The target is an alphaproteobacterial protein annotated as a NIF system FeS cluster assembly NifU N-terminal domain-containing protein. Proteins of this family act as scaffolds on which iron-sulfur clusters are built. All structures and binding effects described here are computed predictions; none has been measured at the bench.

Target sequence: MEQIYQDRILVFARAARDATPLENATHRASVSNPTCGDRVDISLIVEGDRIRAVSAAVRGCALCEAGAGLLMGSLDDMPLQTLDDMRADLTAWLGGEDKADINGDVAVFEPVRAIRNRHKCVTLAFEAGVKALSADGDAG

The site combines a greasy patch with a strongly basic rim. Target helices supply Gln6, Ile9, Leu10, Arg14, Arg17, Ala62, Leu63, Val112, Arg116 and Arg118, while loops supply Cys61, Ala114 and Ile115. The binder is a minibinder of 78 residues, and it meets this surface mostly through its second helix.

Starting binder sequence, the first template: GKSEKEQAVRRVLADARAELQAAEGDSDALRAIHLEFMFTMDRALASGDFEDPAFLREVRRRYGEIDRLFAEFLRRNQ

A model of the two together, with the target as the first chain:
Amino acid sequence: MEQIYQDRILVFARAARDATPLENATHRASVSNPTCGDRVDISLIVEGDRIRAVSAAVRGCALCEAGAGLLMGSLDDMPLQTLDDMRADLTAWLGGEDKADINGDVAVFEPVRAIRNRHKCVTLAFEAGVKALSADGDAG
Amino acid sequence: GKSEKEQAVRRVLADARAELQAAEGDSDALRAIHLEFMFTMDRALASGDFEDPAFLREVRRRYGEIDRLFAEFLRRNQ
Repeated sequence: MEQIYQDRILVFARAARDATPLENATHRASVSNPTCGDRVDISLIVEGDRIRAVSAAVRGCALCEAGAGLLMGSLDDMPLQTLDDMRADLTAWLGGEDKADINGDVAVFEPVRAIRNRHKCVTLAFEAGVKALSADGDAG
Repeated sequence: GKSEKEQAVRRVLADARAELQAAEGDSDALRAIHLEFMFTMDRALASGDFEDPAFLREVRRRYGEIDRLFAEFLRRNQ
């Protein structure tokens, strides 16, 4: 059973490694997890109130890469608020809340719920995305 | 007993180190090995079965060595 989750986590991690930078990013941020040294550099294309594209570059463990892969795989012209809603729902679900509307892709992280010190690995890319949206492009 | 559980943890540490060394140059294998290592170790350490401070210091040191080896091998494969 755990091997199945690990294999699926690695698929998400591979998707993150295969991502390419956005040439015309309108928003960027970097976040680090000082406890384990993971780092995410995120770039977004935002048009109006929608996120058109996301790319993340990760230095860290496979869980951090997989969290970034989850974020990028959720891209399909989403409202700006959707990113922070996803971050909050993911954080709450990892922390033990049952959320019936949790995306099936999120469920691959079920084994991480019991390992509290690893929750930040999974959420870091989402936190980078929220930070990027709160910045005023490169001026912020 | 406690000695058996501590020996099992030491075996996980030794096996992970050996597996990473054997997989040097294969970034997919390195990630799979390190992910399994993290789940196994972090679940074991969260169990509350280990209270000897000297043992826990040994585990923290060796865990950190494995993390650094993993990071070094990934960096070399870029």

In the modelled starting complex, binder Leu35 lies against target Gln6, Ile9, Leu10 and Leu63. Binder Phe39 covers Gln6, Ile9, Pro111, Val112 and Ile115, and Met38 rests on Cys61 and Arg118. Charged pairs surround this core: binder Asp28 with target Arg14 and Arg17, Arg31 with Glu65, Asp42 with Arg118, and Arg43 with Glu2. From the binder's third helix, Tyr63 hydrogen-bonds to Arg118.

## Variant 1: R31A + R43K

Both edits fall on the binder's second helix, and together they leave predicted binding reduced. Arg31 pairs with target Glu65 in the template, although it also sits near the like charge of Arg17. Ala31 keeps only marginal contact with Leu10, Arg17 and Ala62. Lys43 has the same charge as the arginine it replaces, yet it loses the salt bridge to Glu2. Phe39 also shifts off Gln6 and Ile9. A new hydrogen bond from the backbone of binder Ala32 to Gln6 does not make up the difference. The likely cost is the loss of two charge pairs, though the edits cannot be separated. The starting design remains the template.

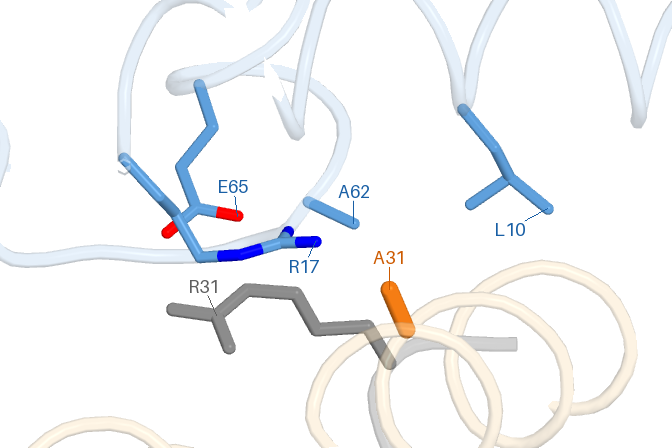
Close-up of R31A, with the old side chain in gray, the new one in orange and target residues Leu10, Arg17, Ala62 and Glu65 in blue. Each close-up shows one of several predicted models, with close polar atoms joined by dashes; the text counts only contacts that most of the models share.

## Variant 2: D28S + A32P

Computed binding goes down with this pair, one helical turn apart on helix 2. Asp28 bridges target Arg14 and Arg17, whereas Ser28 makes no lasting contact with the target. Pro32 does rest more fully on Leu10 than Ala32 did. Around Arg118, the salt bridge passes from binder Asp42 to Asp67, and Met38 leaves Cys61. A plausible reason for the decline is that serine has no charge to offer two arginines, but the proline may contribute. The template is unchanged.

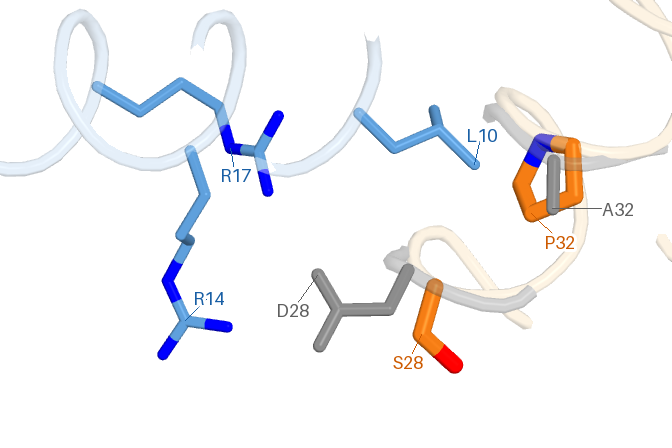
Close-up of D28S and A32P beside target residues Leu10, Arg14 and Arg17.

## Variant 3: R31K + L35Q

Predicted binding is sharply reduced when these two edits are combined. The model finds no reliable placement for the variant, so there are no new contacts to interpret. In the template, Leu35 fills the greasy patch formed by Ile9, Leu10 and Leu63, beside Gln6. Glutamine puts a polar group there, which probably hurts. Lys31 keeps the positive charge of Arg31, but its own share of the loss is unknown. Neither edit is kept.

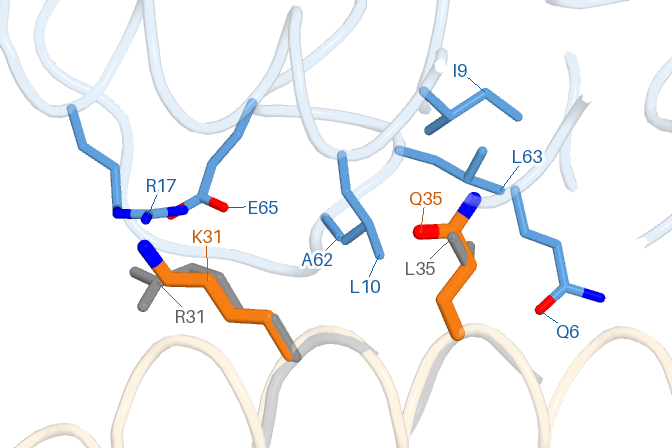
Close-up of R31K and L35Q laid onto the earlier design's pose, with target residues Gln6, Ile9, Leu10, Arg17, Ala62, Leu63 and Glu65.

## Variant 4: R31K + A32W

Here R31K returns with a different partner, and computed binding again goes down by a large margin. The predicted complex is too uncertain to read contacts from. Ala32 only grazes Leu10 in the template, so it sits close to the target without filling much space. Tryptophan is far larger, and its bulk may be hard to fit at this spot. Lys31 is now present in two strongly weakened variants, but never alone. The starting design stays in place.

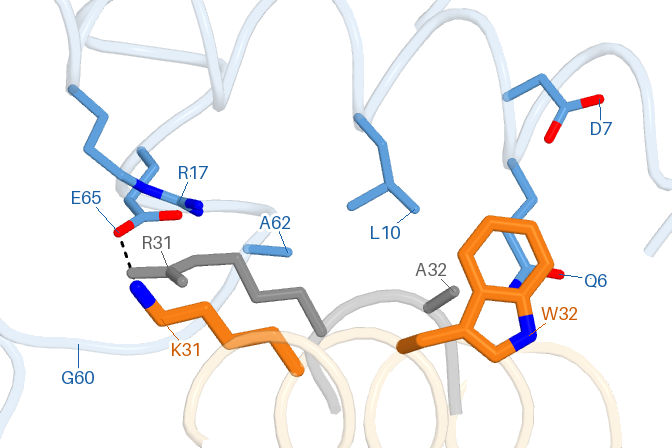
Close-up of R31K and A32W near target residues Gln6, Asp7, Leu10, Arg17, Gly60, Ala62 and Glu65.

## Variant 5: M38Q + D42K

This pair alters two helix 2 residues that both contact target Arg118, and predicted binding is greatly reduced. Met38 touches Cys61 and Arg118 in the template, while Asp42 forms a salt bridge with Arg118 and rests on Ile115. The variant has no dependable modelled pose. Placing Lys42 where Asp42 met an arginine would swap attraction for repulsion, a reasonable explanation for at least part of the loss. The effect of Gln38 cannot be isolated. The template does not change.

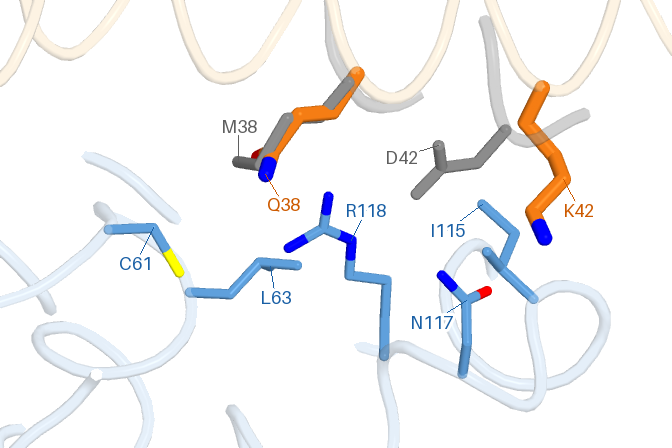
Close-up of M38Q and D42K laid onto the earlier design's pose, with target residues Cys61, Leu63, Ile115, Asn117 and Arg118.

## Variant 6: D28W + L35F

Two aromatic residues enter helix 2, and computed binding falls steeply. The contacts themselves look generous. Trp28 lies against Ala13, Arg14 and Arg17, and Phe35 keeps every neighbor of Leu35 while adding Ala62. However, the salt bridges from Asp28 are gone, and Phe39 loses Ile9 and Val112. Perhaps the larger side chains crowd the interface, displacing Phe39. More surface touched does not mean better predicted binding here, and the starting design carries on.

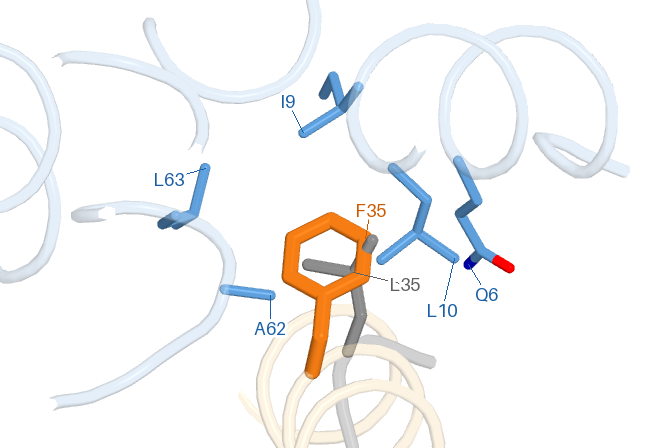
Close-up of L35F with target residues Gln6, Ile9, Leu10, Ala62 and Leu63.

## Variant 7: D42L + F70V

With one edit on helix 2 and one on helix 3, predicted binding is reduced. Leu42 rests on Ala114 and Ile115 but cannot form the salt bridge that Asp42 makes with Arg118. Binder Asp67 takes up that pairing, yet the Tyr63 hydrogen bond to the same arginine disappears. Val70 loses the slight contact Phe70 had with Gly60 and Cys61. The missing charge at position 42 is a likely factor, not an isolated one. Both edits are dropped.

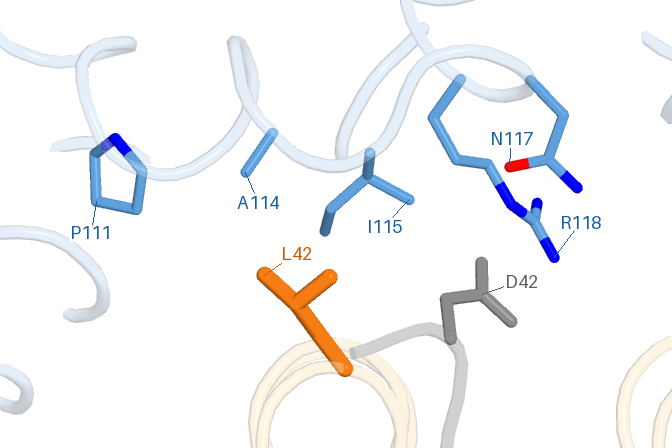
Close-up of D42L with target residues Pro111, Ala114, Ile115, Asn117 and Arg118.

## Variant 8: D28K + F39E

One edit reverses a charge and the other introduces one; computed binding goes down heavily. No trustworthy arrangement emerges from the model. Asp28 faces Arg14 and Arg17 in the template, so Lys28 would set positive against positive. Glu39 would replace an aromatic ring that covers Ile9, Val112 and Ile115 with a charged group. Either mismatch could account for the result, and the pair does not say which matters more. The template stands.

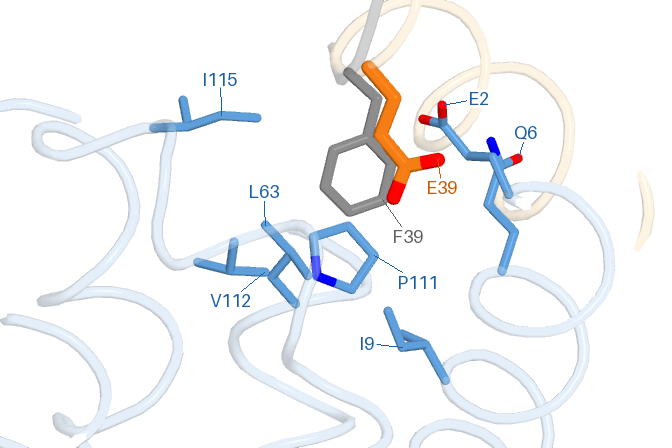
Close-up of F39E laid onto the earlier design's pose, with target residues Glu2, Gln6, Ile9, Leu63, Pro111, Val112 and Ile115.

## Variant 9: D28E + D42G

This variant lengthens one acid and removes another, and its predicted binding is reduced. Glu28 preserves both salt bridges, to Arg14 and Arg17. Gly42, by contrast, has no side chain to reach Arg118 and only skims Ala114 and Ile115. Asp67 again pairs with Arg118, and Tyr63 now lies against it, without restoring the template's level. The contacts point toward Gly42 as the weaker edit, though both changed together. The starting design is retained.

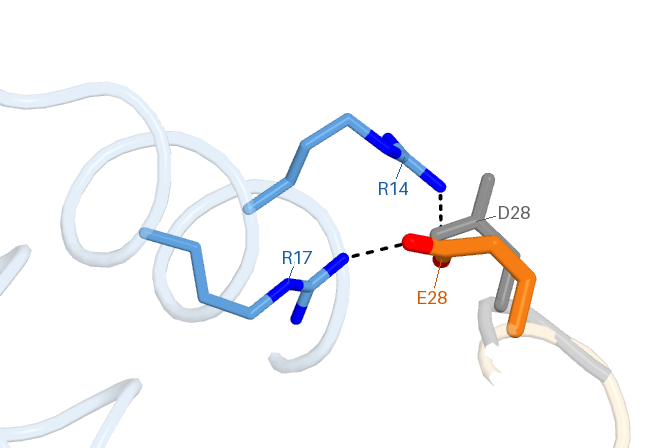
Close-up of D28E with target residues Arg14 and Arg17.

## Variant 10: D28E + E36A

D28E appears once more, now beside E36A, and predicted binding is essentially unchanged. Glu28 holds Arg14 and Arg17 just as Asp28 does. Position 36 has only a light touch on Gln6, whether glutamate or alanine occupies it. Matching charge at position 28 probably explains why that edit is tolerated, although two small opposing effects could also cancel. With no gain, the starting design remains the template.

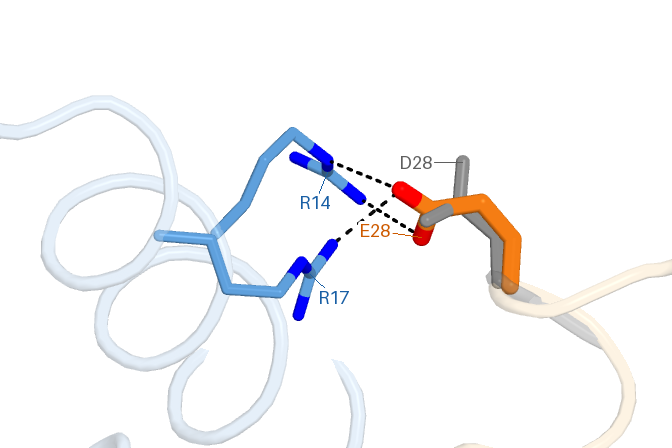
Close-up of D28E in this second pairing, with target residues Arg14 and Arg17.

## Variant 11: R31Y + L35S

Computed binding drops far below the template's with this pair. The predicted pose is too unsure to show what Tyr31 or Ser35 contacts. Arg31 would lose its charge, and with it the pairing to Glu65. Leu35 would become a small polar residue in the middle of the greasy patch, leaving much of that surface uncovered, which is the likelier source of so large a loss. Neither edit is carried forward.

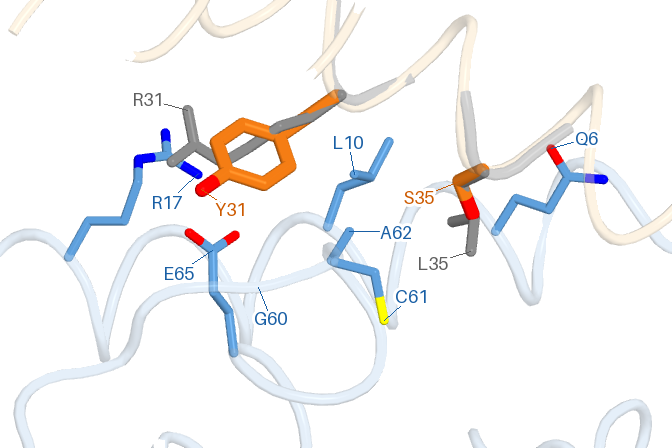
Close-up of R31Y and L35S laid onto the earlier design's pose, with target residues Gln6, Leu10, Arg17, Gly60, Cys61, Ala62 and Glu65.

## Variant 12: F39L + R43A

Both side chains become smaller, and predicted binding is improved. Leu39 touches Gln6 and Leu63, a narrower set than Phe39 covered. Ala43 gives up the salt bridge to Glu2 and rests on Ile115 instead. Elsewhere, Asp28 loses Arg17 but keeps Arg14, and Arg31 no longer contacts Glu65. Counted simply, these changes look like losses, so the contacts do not explain the gain, and neither edit can claim it alone. F39L and R43A are both carried into the new template.

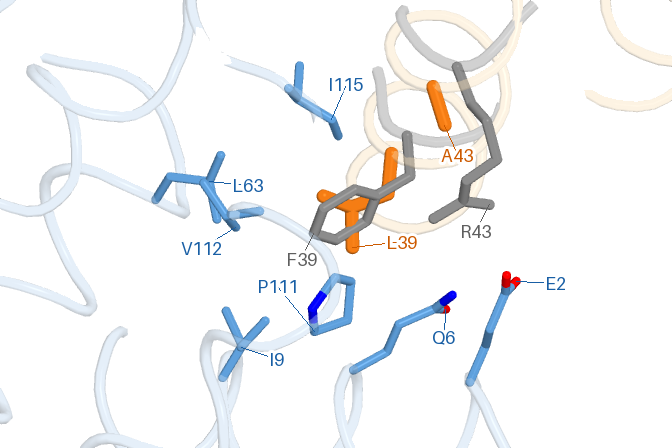
Close-up of F39L and R43A with target residues Glu2, Gln6, Ile9, Leu63, Pro111, Val112 and Ile115.

## Variant 13: E36H + A46E

Added to the new template, these helix 2 edits bring computed binding up again. Glu36 now rests on Gln6, and His36 maintains that contact while adding a hydrogen bond. Glu46 stays at the margin, brushing Ala114 and Arg116 where Ala46 brushed only Ala114. The new hydrogen bond is a plausible contributor, but the pair leaves the credit shared. E36H and A46E join F39L and R43A in the template.

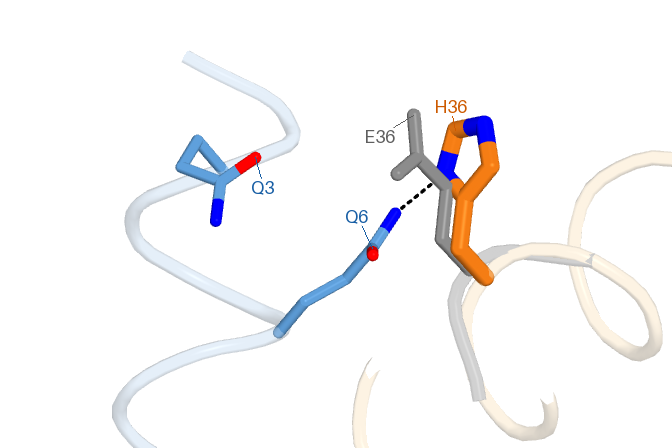
Close-up of E36H with target residues Gln3 and Gln6.

## Variant 14: A43V + E46D

These are modest changes in size, yet predicted binding is reduced. Val43 still rests on Ile115, and Asp46 still skirts Ala114 and Arg116, as Glu46 did. The listed contacts are the same before and after, so they offer no explanation. The template keeps Ala43 and Glu46.

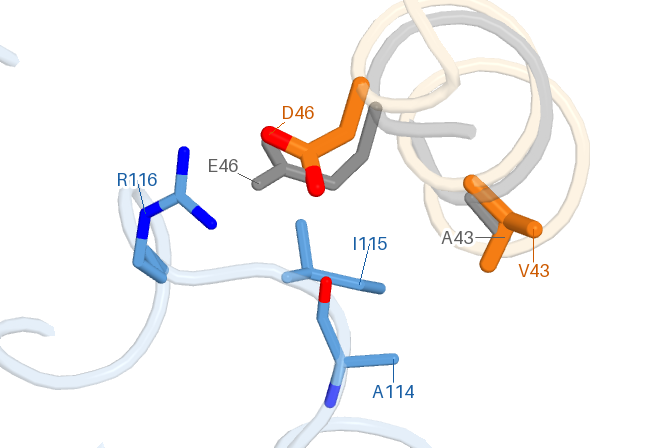
Close-up of A43V and E46D with target residues Ala114, Ile115 and Arg116.

## Variant 15: L35Q + H36M

L35Q comes back, this time alongside H36M, and computed binding goes down drastically. The model cannot place this variant with any assurance. Leu35 still covers Gln6, Ile9, Leu10 and Leu63 in the current template, and a polar glutamine is again a poor match for that patch. Met36 could not be expected to replace the hydrogen bond of His36 to Gln6. How the loss divides is unknown, and the template is kept.

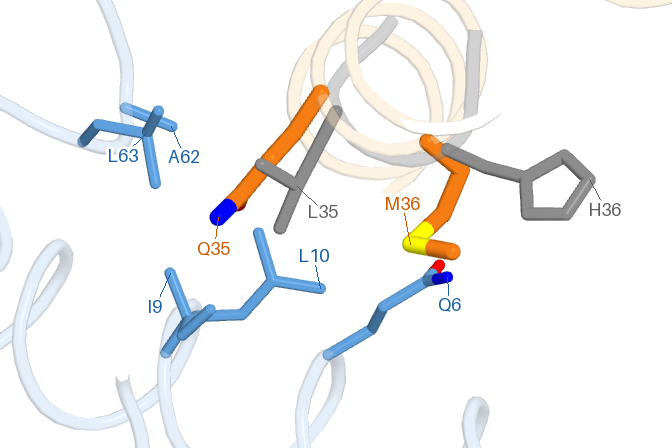
Close-up of L35Q and H36M laid onto the earlier design's pose, with target residues Gln6, Ile9, Leu10, Ala62 and Leu63.

## Variant 16: L39I + A43Q

Predicted binding is about the same after these two edits. Ile39 keeps Gln6 but exchanges Leu63 for Pro111. Gln43 remains on Ile115, and its side chain adds a hydrogen bond to the backbone of Pro111. Leucine and isoleucine are similar in size and greasiness, which may be why the exchange costs little. The extra hydrogen bond brings no visible net benefit. Leu39 and Ala43 stay in the template.

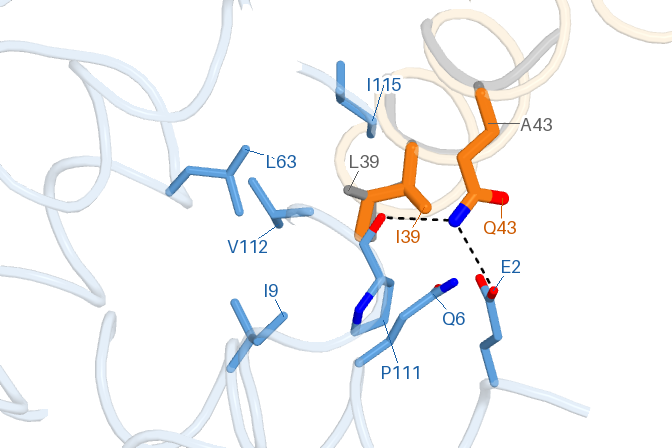
Close-up of L39I and A43Q with target residues Glu2, Gln6, Ile9, Leu63, Pro111, Val112 and Ile115.

## Variant 17: L39E + A43E

Two glutamates enter the same face of helix 2, and computed binding is far lower. Glu39 leaves Gln6 and Leu63 for Tyr5, while Glu43 finds no stable partner. His36 loses Gln6 entirely. Some polar contacts return, with Asp28 reaching Arg17 and Arg31 pairing with Glu65, but they do not rescue the variant. Charged groups probably suit this greasy stretch poorly. The template is not replaced.

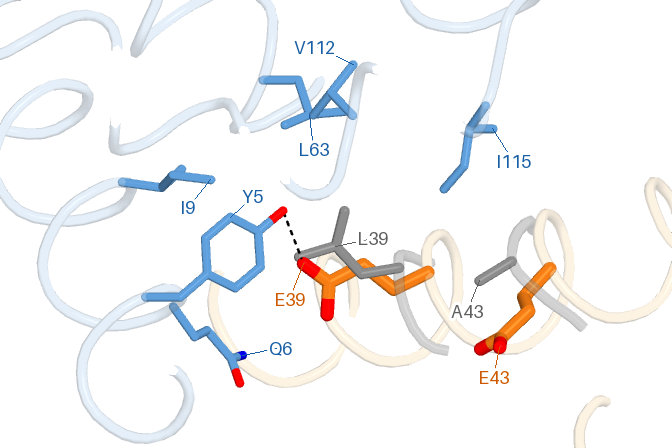
Close-up of L39E and A43E with target residues Tyr5, Gln6, Ile9, Leu63, Val112 and Ile115.

## What this target wants from a binder

The best design overall is the template from variant 13, carrying F39L, R43A, E36H and A46E. Its predicted binding is much stronger than that of the starting design.

Final binder sequence: GKSEKEQAVRRVLADARAELQAAEGDSDALRAIHLHFMLTMDAALESGDFEDPAFLREVRRRYGEIDRLFAEFLRRNQ

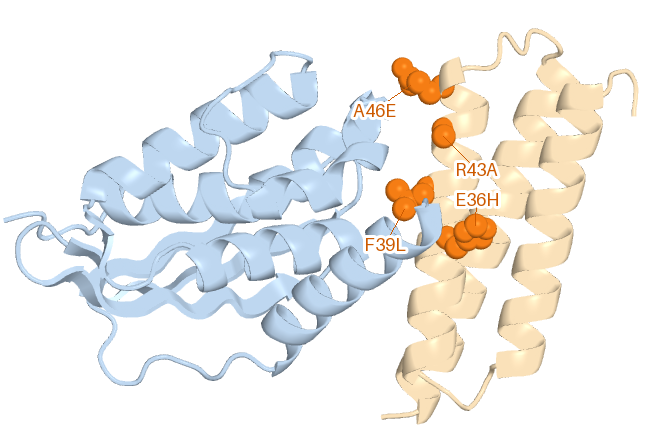
The whole final complex, with the target in pale blue, the binder in pale orange and the side chains that differ from the start as orange spheres.

The predictions favor a greasy center on helix 2. Leucine at position 35 suits Ile9, Leu10 and Leu63; glutamine, serine and phenylalanine there all accompany large losses, always with a second edit. Position 39 favors a medium-sized greasy residue. Leucine is part of an improvement, isoleucine is tolerated, and glutamate appears only in severe losses. Met38 contributes contacts to Cys61, Leu63 and Arg118, though its one replacement, glutamine, came together with a charge reversal.

Around that center, the basic rim calls for acids. Position 28 favors aspartate or glutamate facing Arg14, while serine, tryptophan and lysine all coincide with weaker predictions. Aspartate at position 42 pairs with Arg118, and none of its replacements, lysine, leucine or glycine, belongs to a successful variant. Tyr63 adds a hydrogen bond to the same arginine, but it was never varied.

Smaller preferences are less certain. Histidine at position 36 can hydrogen-bond to Gln6, and alanine at position 43 sits well beside Ile115, with glutamine a possible alternative. Arg31 is best left alone, since alanine, lysine and tyrosine all accompany losses, even though its pairing with Glu65 is absent from the final model. The predictions advise against polar or charged groups in the greasy center, positive charge facing the arginines, and added bulk pursued only for more contact. Because every variant combines two edits, these remain patterns to weigh, not isolated effects.